Client: The target is a PPC domain-containing protein from Tahibacter sp.: YGYSAVSNLSITGSFSTTSGNALQNGVPRTGLSGATSSTQTFTLAVPAGATNLRFVTSGGTGDADMYVKFGSAPTTSSYDCRPYLSGNNETCTITTAQAGTYYVMIRGYSAYSGLSLTGSFTP

The starting antibody Fv, numbered sequentially along each chain, is: VH: QVQLVQSGAEVKKPGSSVKVSCKASGGTSSSKAISWVRQAPGQGLEWMGGIDPSDGTTNYAQKFQGRVTITADESTSTAYMELSSLRSEDTAVYYCARIVVDDYNTYFDVWGQGTTVTVSS VL: QSVLTQPPSVSEAPRQRVTISCSGSSSNMGKLFINWYQQLPGKAPKLLIYYNNKRPSGVSDRFSGSKSGTSASLAISGLQSEDEADYYCAAPGLILYGLVFGGGTQLTVL

The predicted pose of the binder on its target:
Amino acid sequence: YGYSAVSNLSITGSFSTTSGNALQNGVPRTGLSGATSSTQTFTLAVPAGATNLRFVTSGGTGDADMYVKFGSAPTTSSYDCRPYLSGNNETCTITTAQAGTYYVMIRGYSAYSGLSLTGSFTP
Amino acid sequence: QVQLVQSGAEVKKPGSSVKVSCKASGGTSSSKAISWVRQAPGQGLEWMGGIDPSDGTTNYAQKFQGRVTITADESTSTAYMELSSLRSEDTAVYYCARIVVDDYNTYFDVWGQGTTVTVSS
Amino acid sequence: QSVLTQPPSVSEAPRQRVTISCSGSSSNMGKLFINWYQQLPGKAPKLLIYYNNKRPSGVSDRFSGSKSGTSASLAISGLQSEDEADYYCAAPGLILYGLVFGGGTQLTVL
């Protein structure tokens, strides 16, 4: 039932990976870890009219970078917002939220563990 | 060697708009991102926003969000910055600059000559 | 939102050496490359130093840059009257295409 019911949605195949990385509004994704230069990418669906769109990392050890982009996955040279702070406490505020999918890539500047990522908006 | 040539000086009334052009020549700079920076008299440099002319992607400083519009015409290798609802505090020299973006660095390698905008009643 | 702090002015005699500082925090200086711009009176800024310590073609080796910890420095040796200018440090901003500029340093050659 799980895969069959979800596979009847238009996101077959990517569900097993992308749906596991879909954020829920205001709900932290915790316990994230990665090696130096490794990446993992999360998504947040943002409705029309949303305000106060923010992406926040916090906690854990090591040093992880956050990259945020609307509409497609970020790269190290293609993003909308990228904080450059040392450590794991980073914030991207999106002043004019667009309706659609935001992508958030977490990349290890150094190995990290125990990281929390939260995407949130006011509907 | 890429050159950025900006439009001439402007004198404007409060509440009006100004549109400054920045034409790139001497290369394929029409595919390179362009930023806009302003400098009020006796003050420092302040980033306003930028555009990648190849796909029209724009990003703006929060201070100018809602008042600035940056566009590009790739066919003429020209970027434009329009600032609306002008106030006397918008009196400044406006520069365009070509952007280089790399991992952990961003810098402006070529600058236009600047455009003086004076806002006075 | 990162702040880069520069002294508002420095001065030094001709043929001497001057250093201009650029201070930030570990949160904005530890990972970032610092770039420097020279702005001669009445002129547009010009890239002077990039990647902390590299010079573009055409920039004299009298100009050098360095970064250590939360501080970056521009050094100018063999000072000449034509070095009188405003000097800005800058780092990448949060938003793509953007820079955070220091407040600028006015150099006077006495």

Consultant: The structures are modelled, so every binding effect here is a prediction rather than a measurement.

Client: Is heavy-chain V101T with D103Y likely to strengthen binding?

Consultant: No, it probably weakens it. Originally, heavy-chain V101 rests against target S77, while D103 touches target T76 and forms salt bridges with R82 and R107. The variant has no reliable placement; losing the acid beside those arginines may contribute.

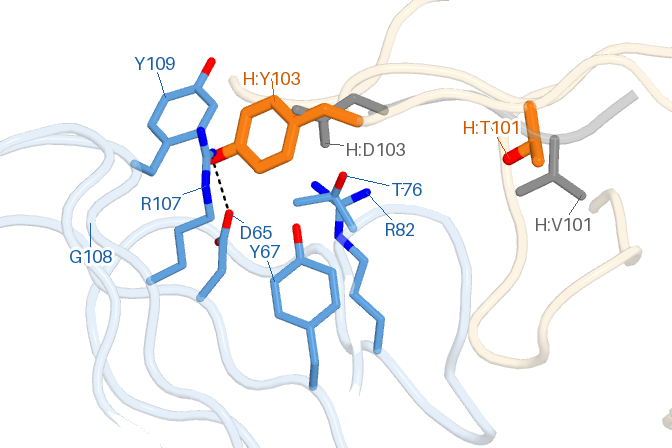
Heavy-chain V101T and D103Y near target T76, R82 and R107, with old side chains gray, new ones orange and target residues blue. Each close-up shows one of several predicted models, with close polar atoms joined by dashes; only those that persist from model to model count as bonds in the text.

Client: Is heavy-chain Y104F with light-chain P92F harmful or helpful?

Consultant: Very harmful, the predictions suggest. Both original residues touch target Y84, and the binder's tyrosine hydrogen-bonds to target D65 and R82. No dependable complex emerges, perhaps because of the missing hydroxyl or the bulk replacing proline.

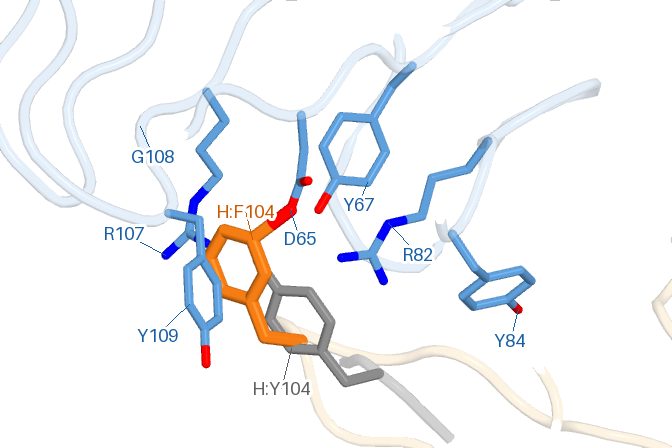
Heavy-chain Y104F near target D65, R82 and Y84.

Client: True or false: heavy-chain Y104L with light-chain K31S strengthens binding.

Consultant: False; predicted binding gets much weaker. Light-chain K31 forms salt bridges with target D63, D65 and E90, which serine cannot replace. The heavy-chain ring against target Y84 and Y109 also goes, and the variant's placement is uncertain.

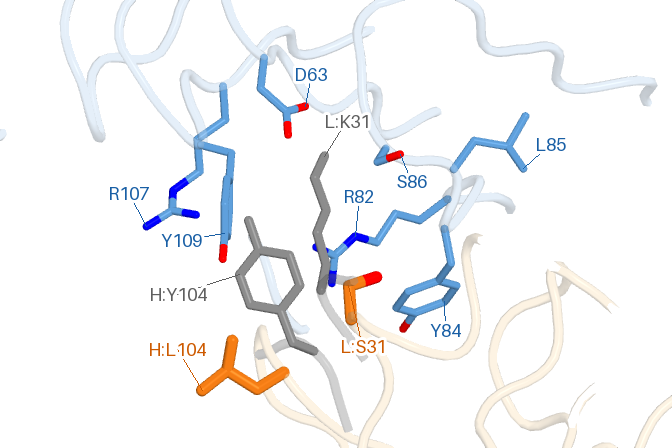
Light-chain K31S and heavy-chain Y104L near target D63, Y84 and Y109.

Client: Should heavy-chain D103T with light-chain K31W keep, gain or lose binding?

Consultant: It is likely to lose a great deal. Both mutations remove charges that complement the target, at its arginines and its acidic cluster respectively. That may be why no convincing complex forms.

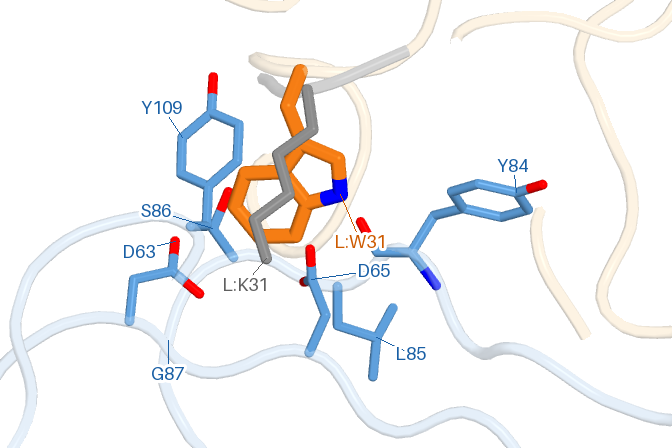
Light-chain K31W, overlaid on the earlier pose, near target D63, D65 and Y109.

Client: Does light-chain L94I with L96V outperform the starting design?

Consultant: Yes, it is predicted to, and becomes the working design. Both positions keep their backbone hydrogen bonds, to target R82 and D80 respectively, and valine adds packing against D80. Beta-branched residues favor extended backbones, which may suit this pairing. Elsewhere, heavy-chain N59 bonds to target D80 and heavy-chain V101 reaches target Y79, though light-chain K31 loses its bridge to target E90.

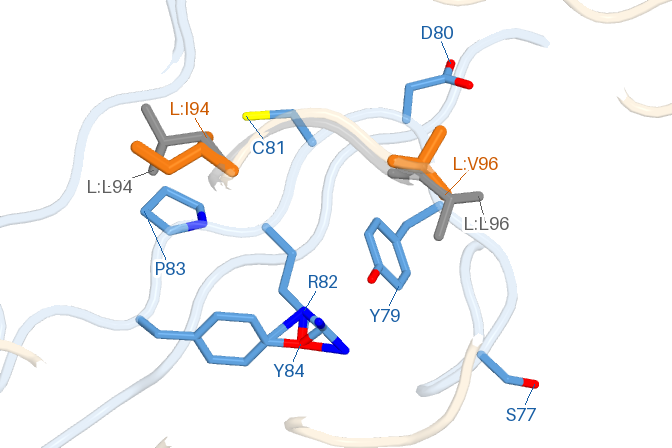
Light-chain L94I and L96V along target Y79 to Y84.

Client: Would you keep or drop heavy-chain Y104V with light-chain S27W?

Consultant: Drop it; modelled binding suffers. Neither new residue holds a contact, whereas the tyrosine engages target D65, Y84 and Y109. Heavy-chain D103 also loses its bonds to target Y67 and R107, suggesting a wider loosening of that loop.

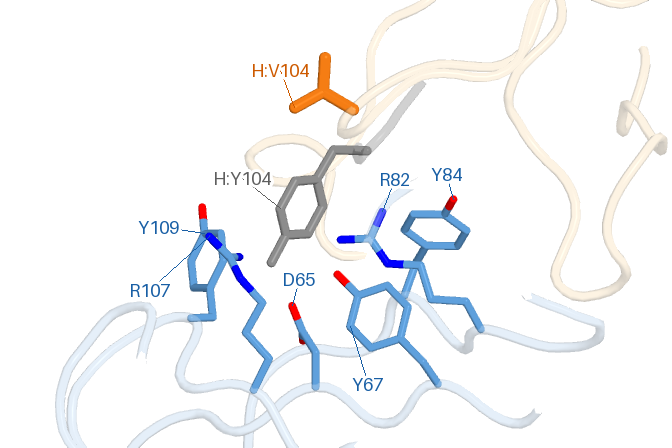
Heavy-chain Y104V near target D65, Y84 and Y109.

Client: Is heavy-chain V101S with light-chain P92Y likely to strengthen binding?

Consultant: No, it probably weakens it greatly. The valine sits against target S77 and Y79, while the proline only grazes target R82. Lost packing or crowding by tyrosine could be responsible, but the variant cannot be placed reliably.

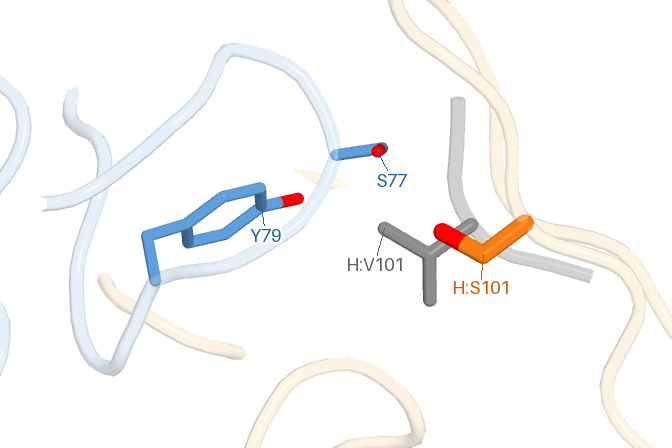
Heavy-chain V101S, overlaid on the earlier pose, near target S77 and Y79.

Client: Is light-chain S26R with L32S harmful or helpful?

Consultant: Neither, by prediction, so the working design stays. Arginine brings a new hydrogen bond to the backbone of target S86, and serine touches target Y84 as leucine does. The extra bond might offset a smaller packing surface.

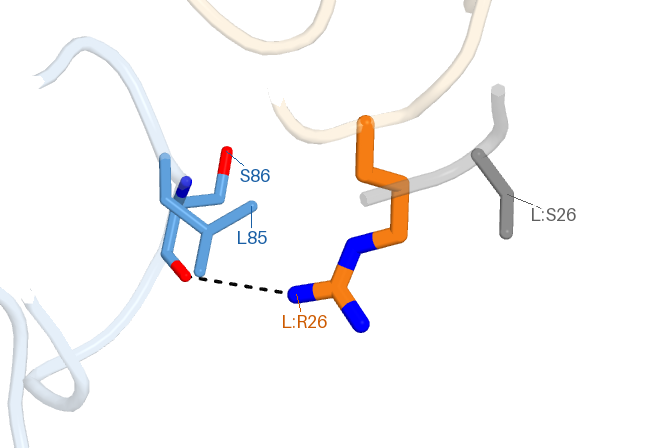
Light-chain S26R near target L85 and S86, with the old binder overlaid on the new pose.

Client: True or false: light-chain G30R with V96L strengthens binding.

Consultant: False; computed binding gets weaker. Arginine merely brushes target S86, where glycine has no stable contact. Leucine retains target Y79 but loses valine's packing and backbone bond with D80, and heavy-chain N59 releases D80 too. Those losses plausibly explain the decline.

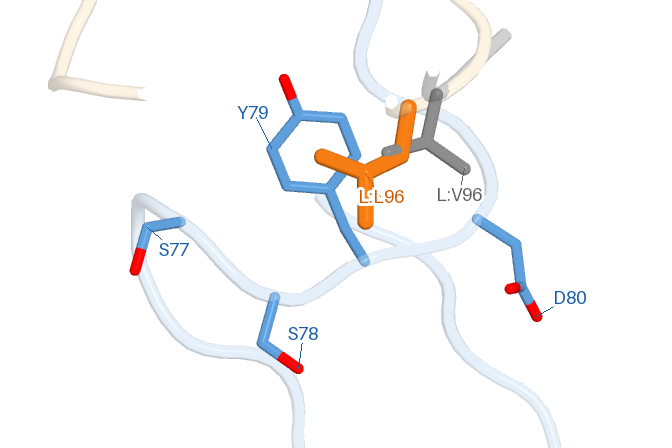
Light-chain V96L near target Y79 and D80.

Client: Is heavy-chain Y104F with light-chain S27K expected to keep, gain or lose binding?

Consultant: It is likely to gain, and both mutations carry forward. Light-chain K27 hydrogen-bonds through its backbone to target S86, which serine only skims. The heavy-chain ring moves from target D65, Y84 and Y109 to T76 and R107. Heavy-chain D103 trades its bonds with target Y67 and R107 for one with T76, and heavy-chain N59 loses target D80. Y104F also appears in an earlier losing variant, so its partner mutation or background probably matters.

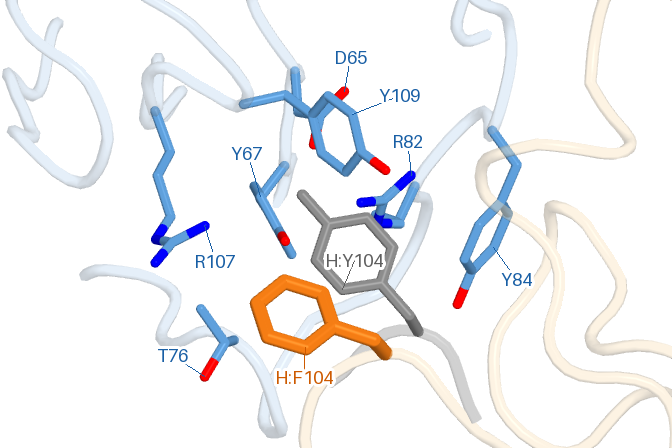
Heavy-chain Y104F among target D65, T76, Y84 and R107.

Client: Does light-chain L32W with I94N outperform the working design?

Consultant: Yes, in the predictions, and it becomes the working design. Tryptophan replaces leucine against target Y84, offering a broader aromatic face. Asparagine keeps isoleucine's contacts, adds packing against target R82 and hydrogen-bonds to the Y84 backbone, as light-chain N28 now does. Either mutation could supply the gain.

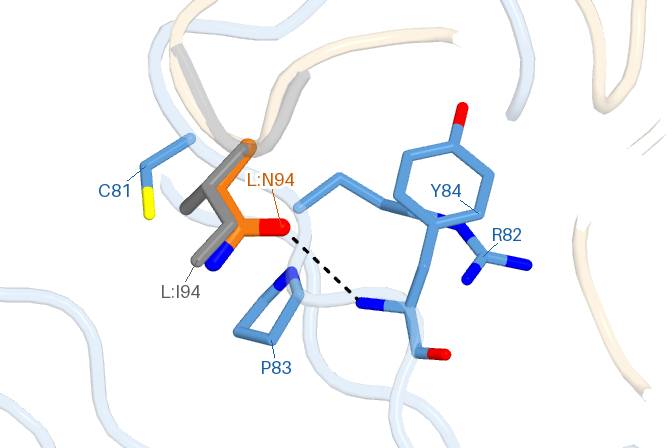
Light-chain I94N near target R82, P83 and Y84.

Client: Would you keep or drop light-chain K27S with N94P?

Consultant: Drop it; predicted binding suffers badly. Serine loses the bonds to target S86. Proline retains the backbone bond with target R82 but loses the packing there and on P83, along with the Y84 bond. Heavy-chain F104 also leaves target T76 and R107.

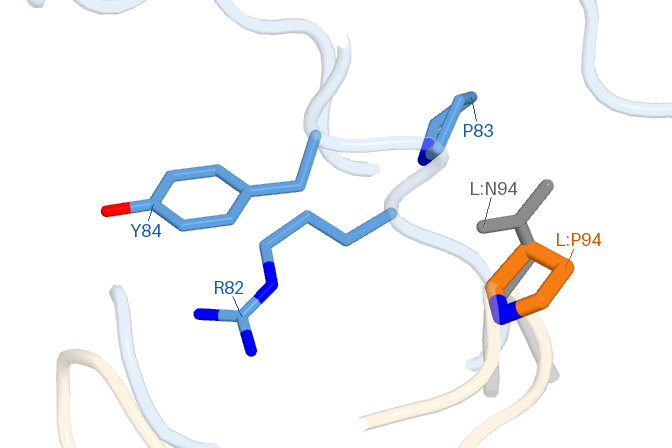
Light-chain N94P near target R82, P83 and Y84.

Client: Is heavy-chain F104E with light-chain N94D likely to strengthen binding?

Consultant: No, it is probably neutral, and neither carries forward. Aspartate reproduces asparagine's contacts. Glutamate gives up the ring's contact with target R107 but forms a salt bridge with R82 and a hydrogen bond with Y67. Repulsion from nearby target D65 may cancel those gains.

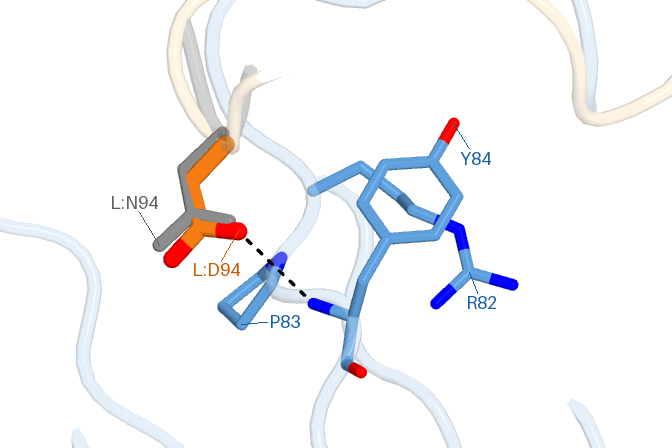
Light-chain N94D beside target R82, P83 and Y84.

Client: Is light-chain W32R with I95F harmful or helpful?

Consultant: Very harmful, according to the models. Arginine still touches target Y84, and phenylalanine rests against target C81 where isoleucine grazes D80, so local contacts explain little. The cost may lie farther away: heavy-chain Q65 loses packing against target T95, and heavy-chain F104 shifts from target T76 and R107 to R82.

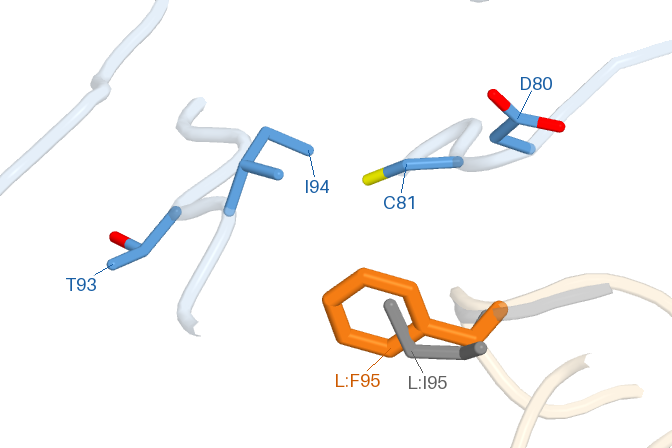
Light-chain I95F near target D80 and C81.

Client: True or false: light-chain G30R with G93D strengthens binding.

Consultant: True, predicted binding improves, and both join the working design. Like the glycines, the new residues hardly meet the target. However, light-chain K31 regains its bridge to target E90, and light-chain K27 settles against target S86. Replacing flexible glycines may steady the loops.

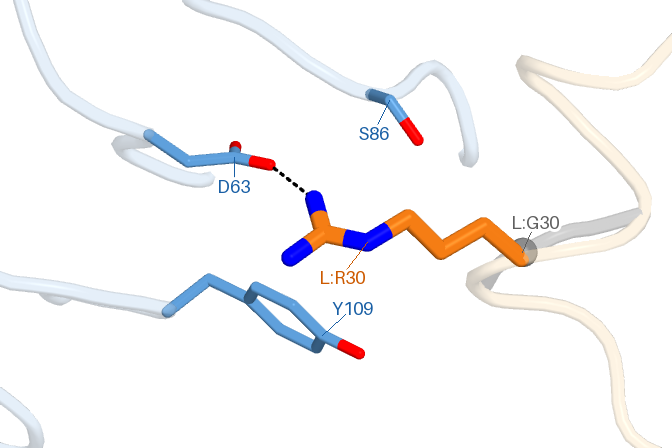
Light-chain G30R near target D63, S86 and Y109.

Client: Should light-chain K31P with N94D keep, gain or lose binding?

Consultant: It is likely to lose heavily, with no trustworthy placement. Proline cannot reproduce lysine's bridges to target D63, D65 and E90, and may distort the loop. Since N94D appears in a neutral variant, K31P is the likelier cause.

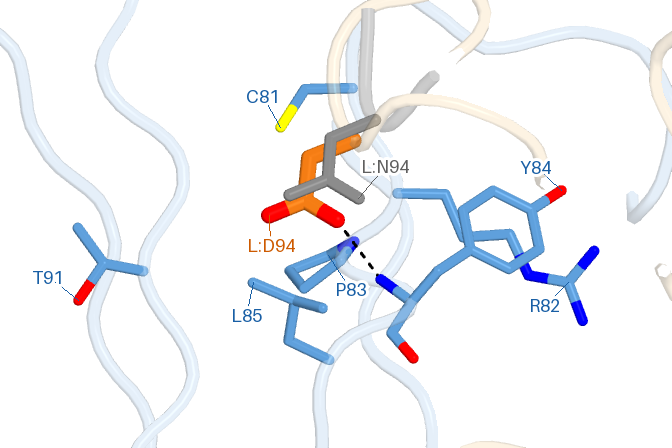
Light-chain N94D near target R82, P83, Y84 and L85.

Client: Does light-chain S26Q with R30G outperform the working design?

Consultant: No, it is predicted to underperform by a wide margin. Both original residues only brush target S86, with arginine also grazing Y109. Such faint contacts do not explain why the variant lacks a reliable pose.

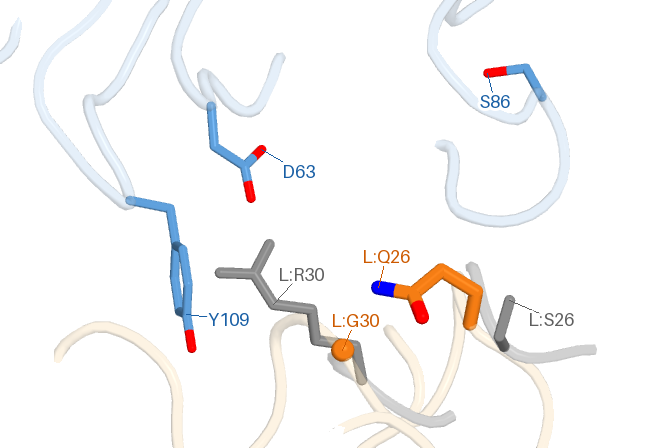
Light-chain S26Q and R30G near target D63, S86 and Y109.

Client: Which design comes out best overall?

Consultant: The working design, with heavy-chain Y104F and light-chain S27K, G30R, L32W, G93D, L94N and L96V. Its interface is confidently modelled, and it is predicted to bind far better than the start: VH: QVQLVQSGAEVKKPGSSVKVSCKASGGTSSSKAISWVRQAPGQGLEWMGGIDPSDGTTNYAQKFQGRVTITADESTSTAYMELSSLRSEDTAVYYCARIVVDDFNTYFDVWGQGTTVTVSS VL: QSVLTQPPSVSEAPRQRVTISCSGSSKNMRKWFINWYQQLPGKAPKLLIYYNNKRPSGVSDRFSGSKSGTSASLAISGLQSEDEADYYCAAPDNIVYGLVFGGGTQLTVL

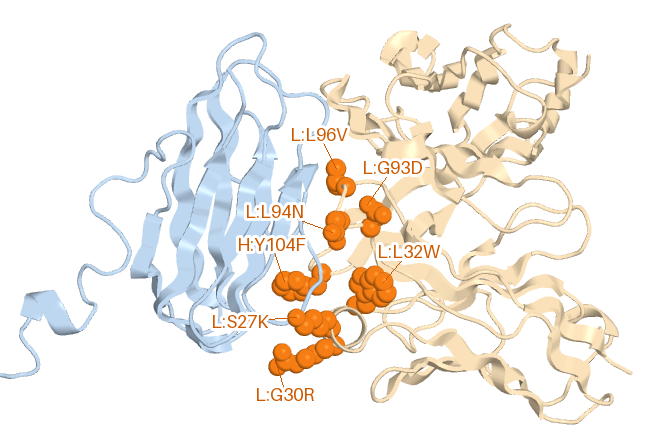
The final complex, with the target pale blue, the binder pale orange and mutated side chains as orange spheres.

Client: What does this target want from a binder?

Consultant: The predictions favor lysine at light-chain 31, facing target D63, D65 and E90. They also favor backbone pairing with target D80, R82 and S86, supplied by a compact, branched light-chain V96, a small, polar light-chain N94 and light-chain K27. Light-chain W32 and P92 offer ring surfaces to target Y84, while light-chain R30 and D93 may support the loops indirectly.

On the heavy chain, hydrophobic V101 covers target S77 and Y79, polar D103 bonds to target T76, and Q65 meets target T95 and T96. Heavy-chain 104 accommodates an aromatic ring or, in one pairing, glutamate.

Variants fare worse when they replace light-chain K31, put aromatics at light-chain 92 or 95 or proline at light-chain 94, make heavy-chain 101 polar, or make heavy-chain 104 leucine or valine. Because the mutations come in pairs, each single-position preference remains an inference.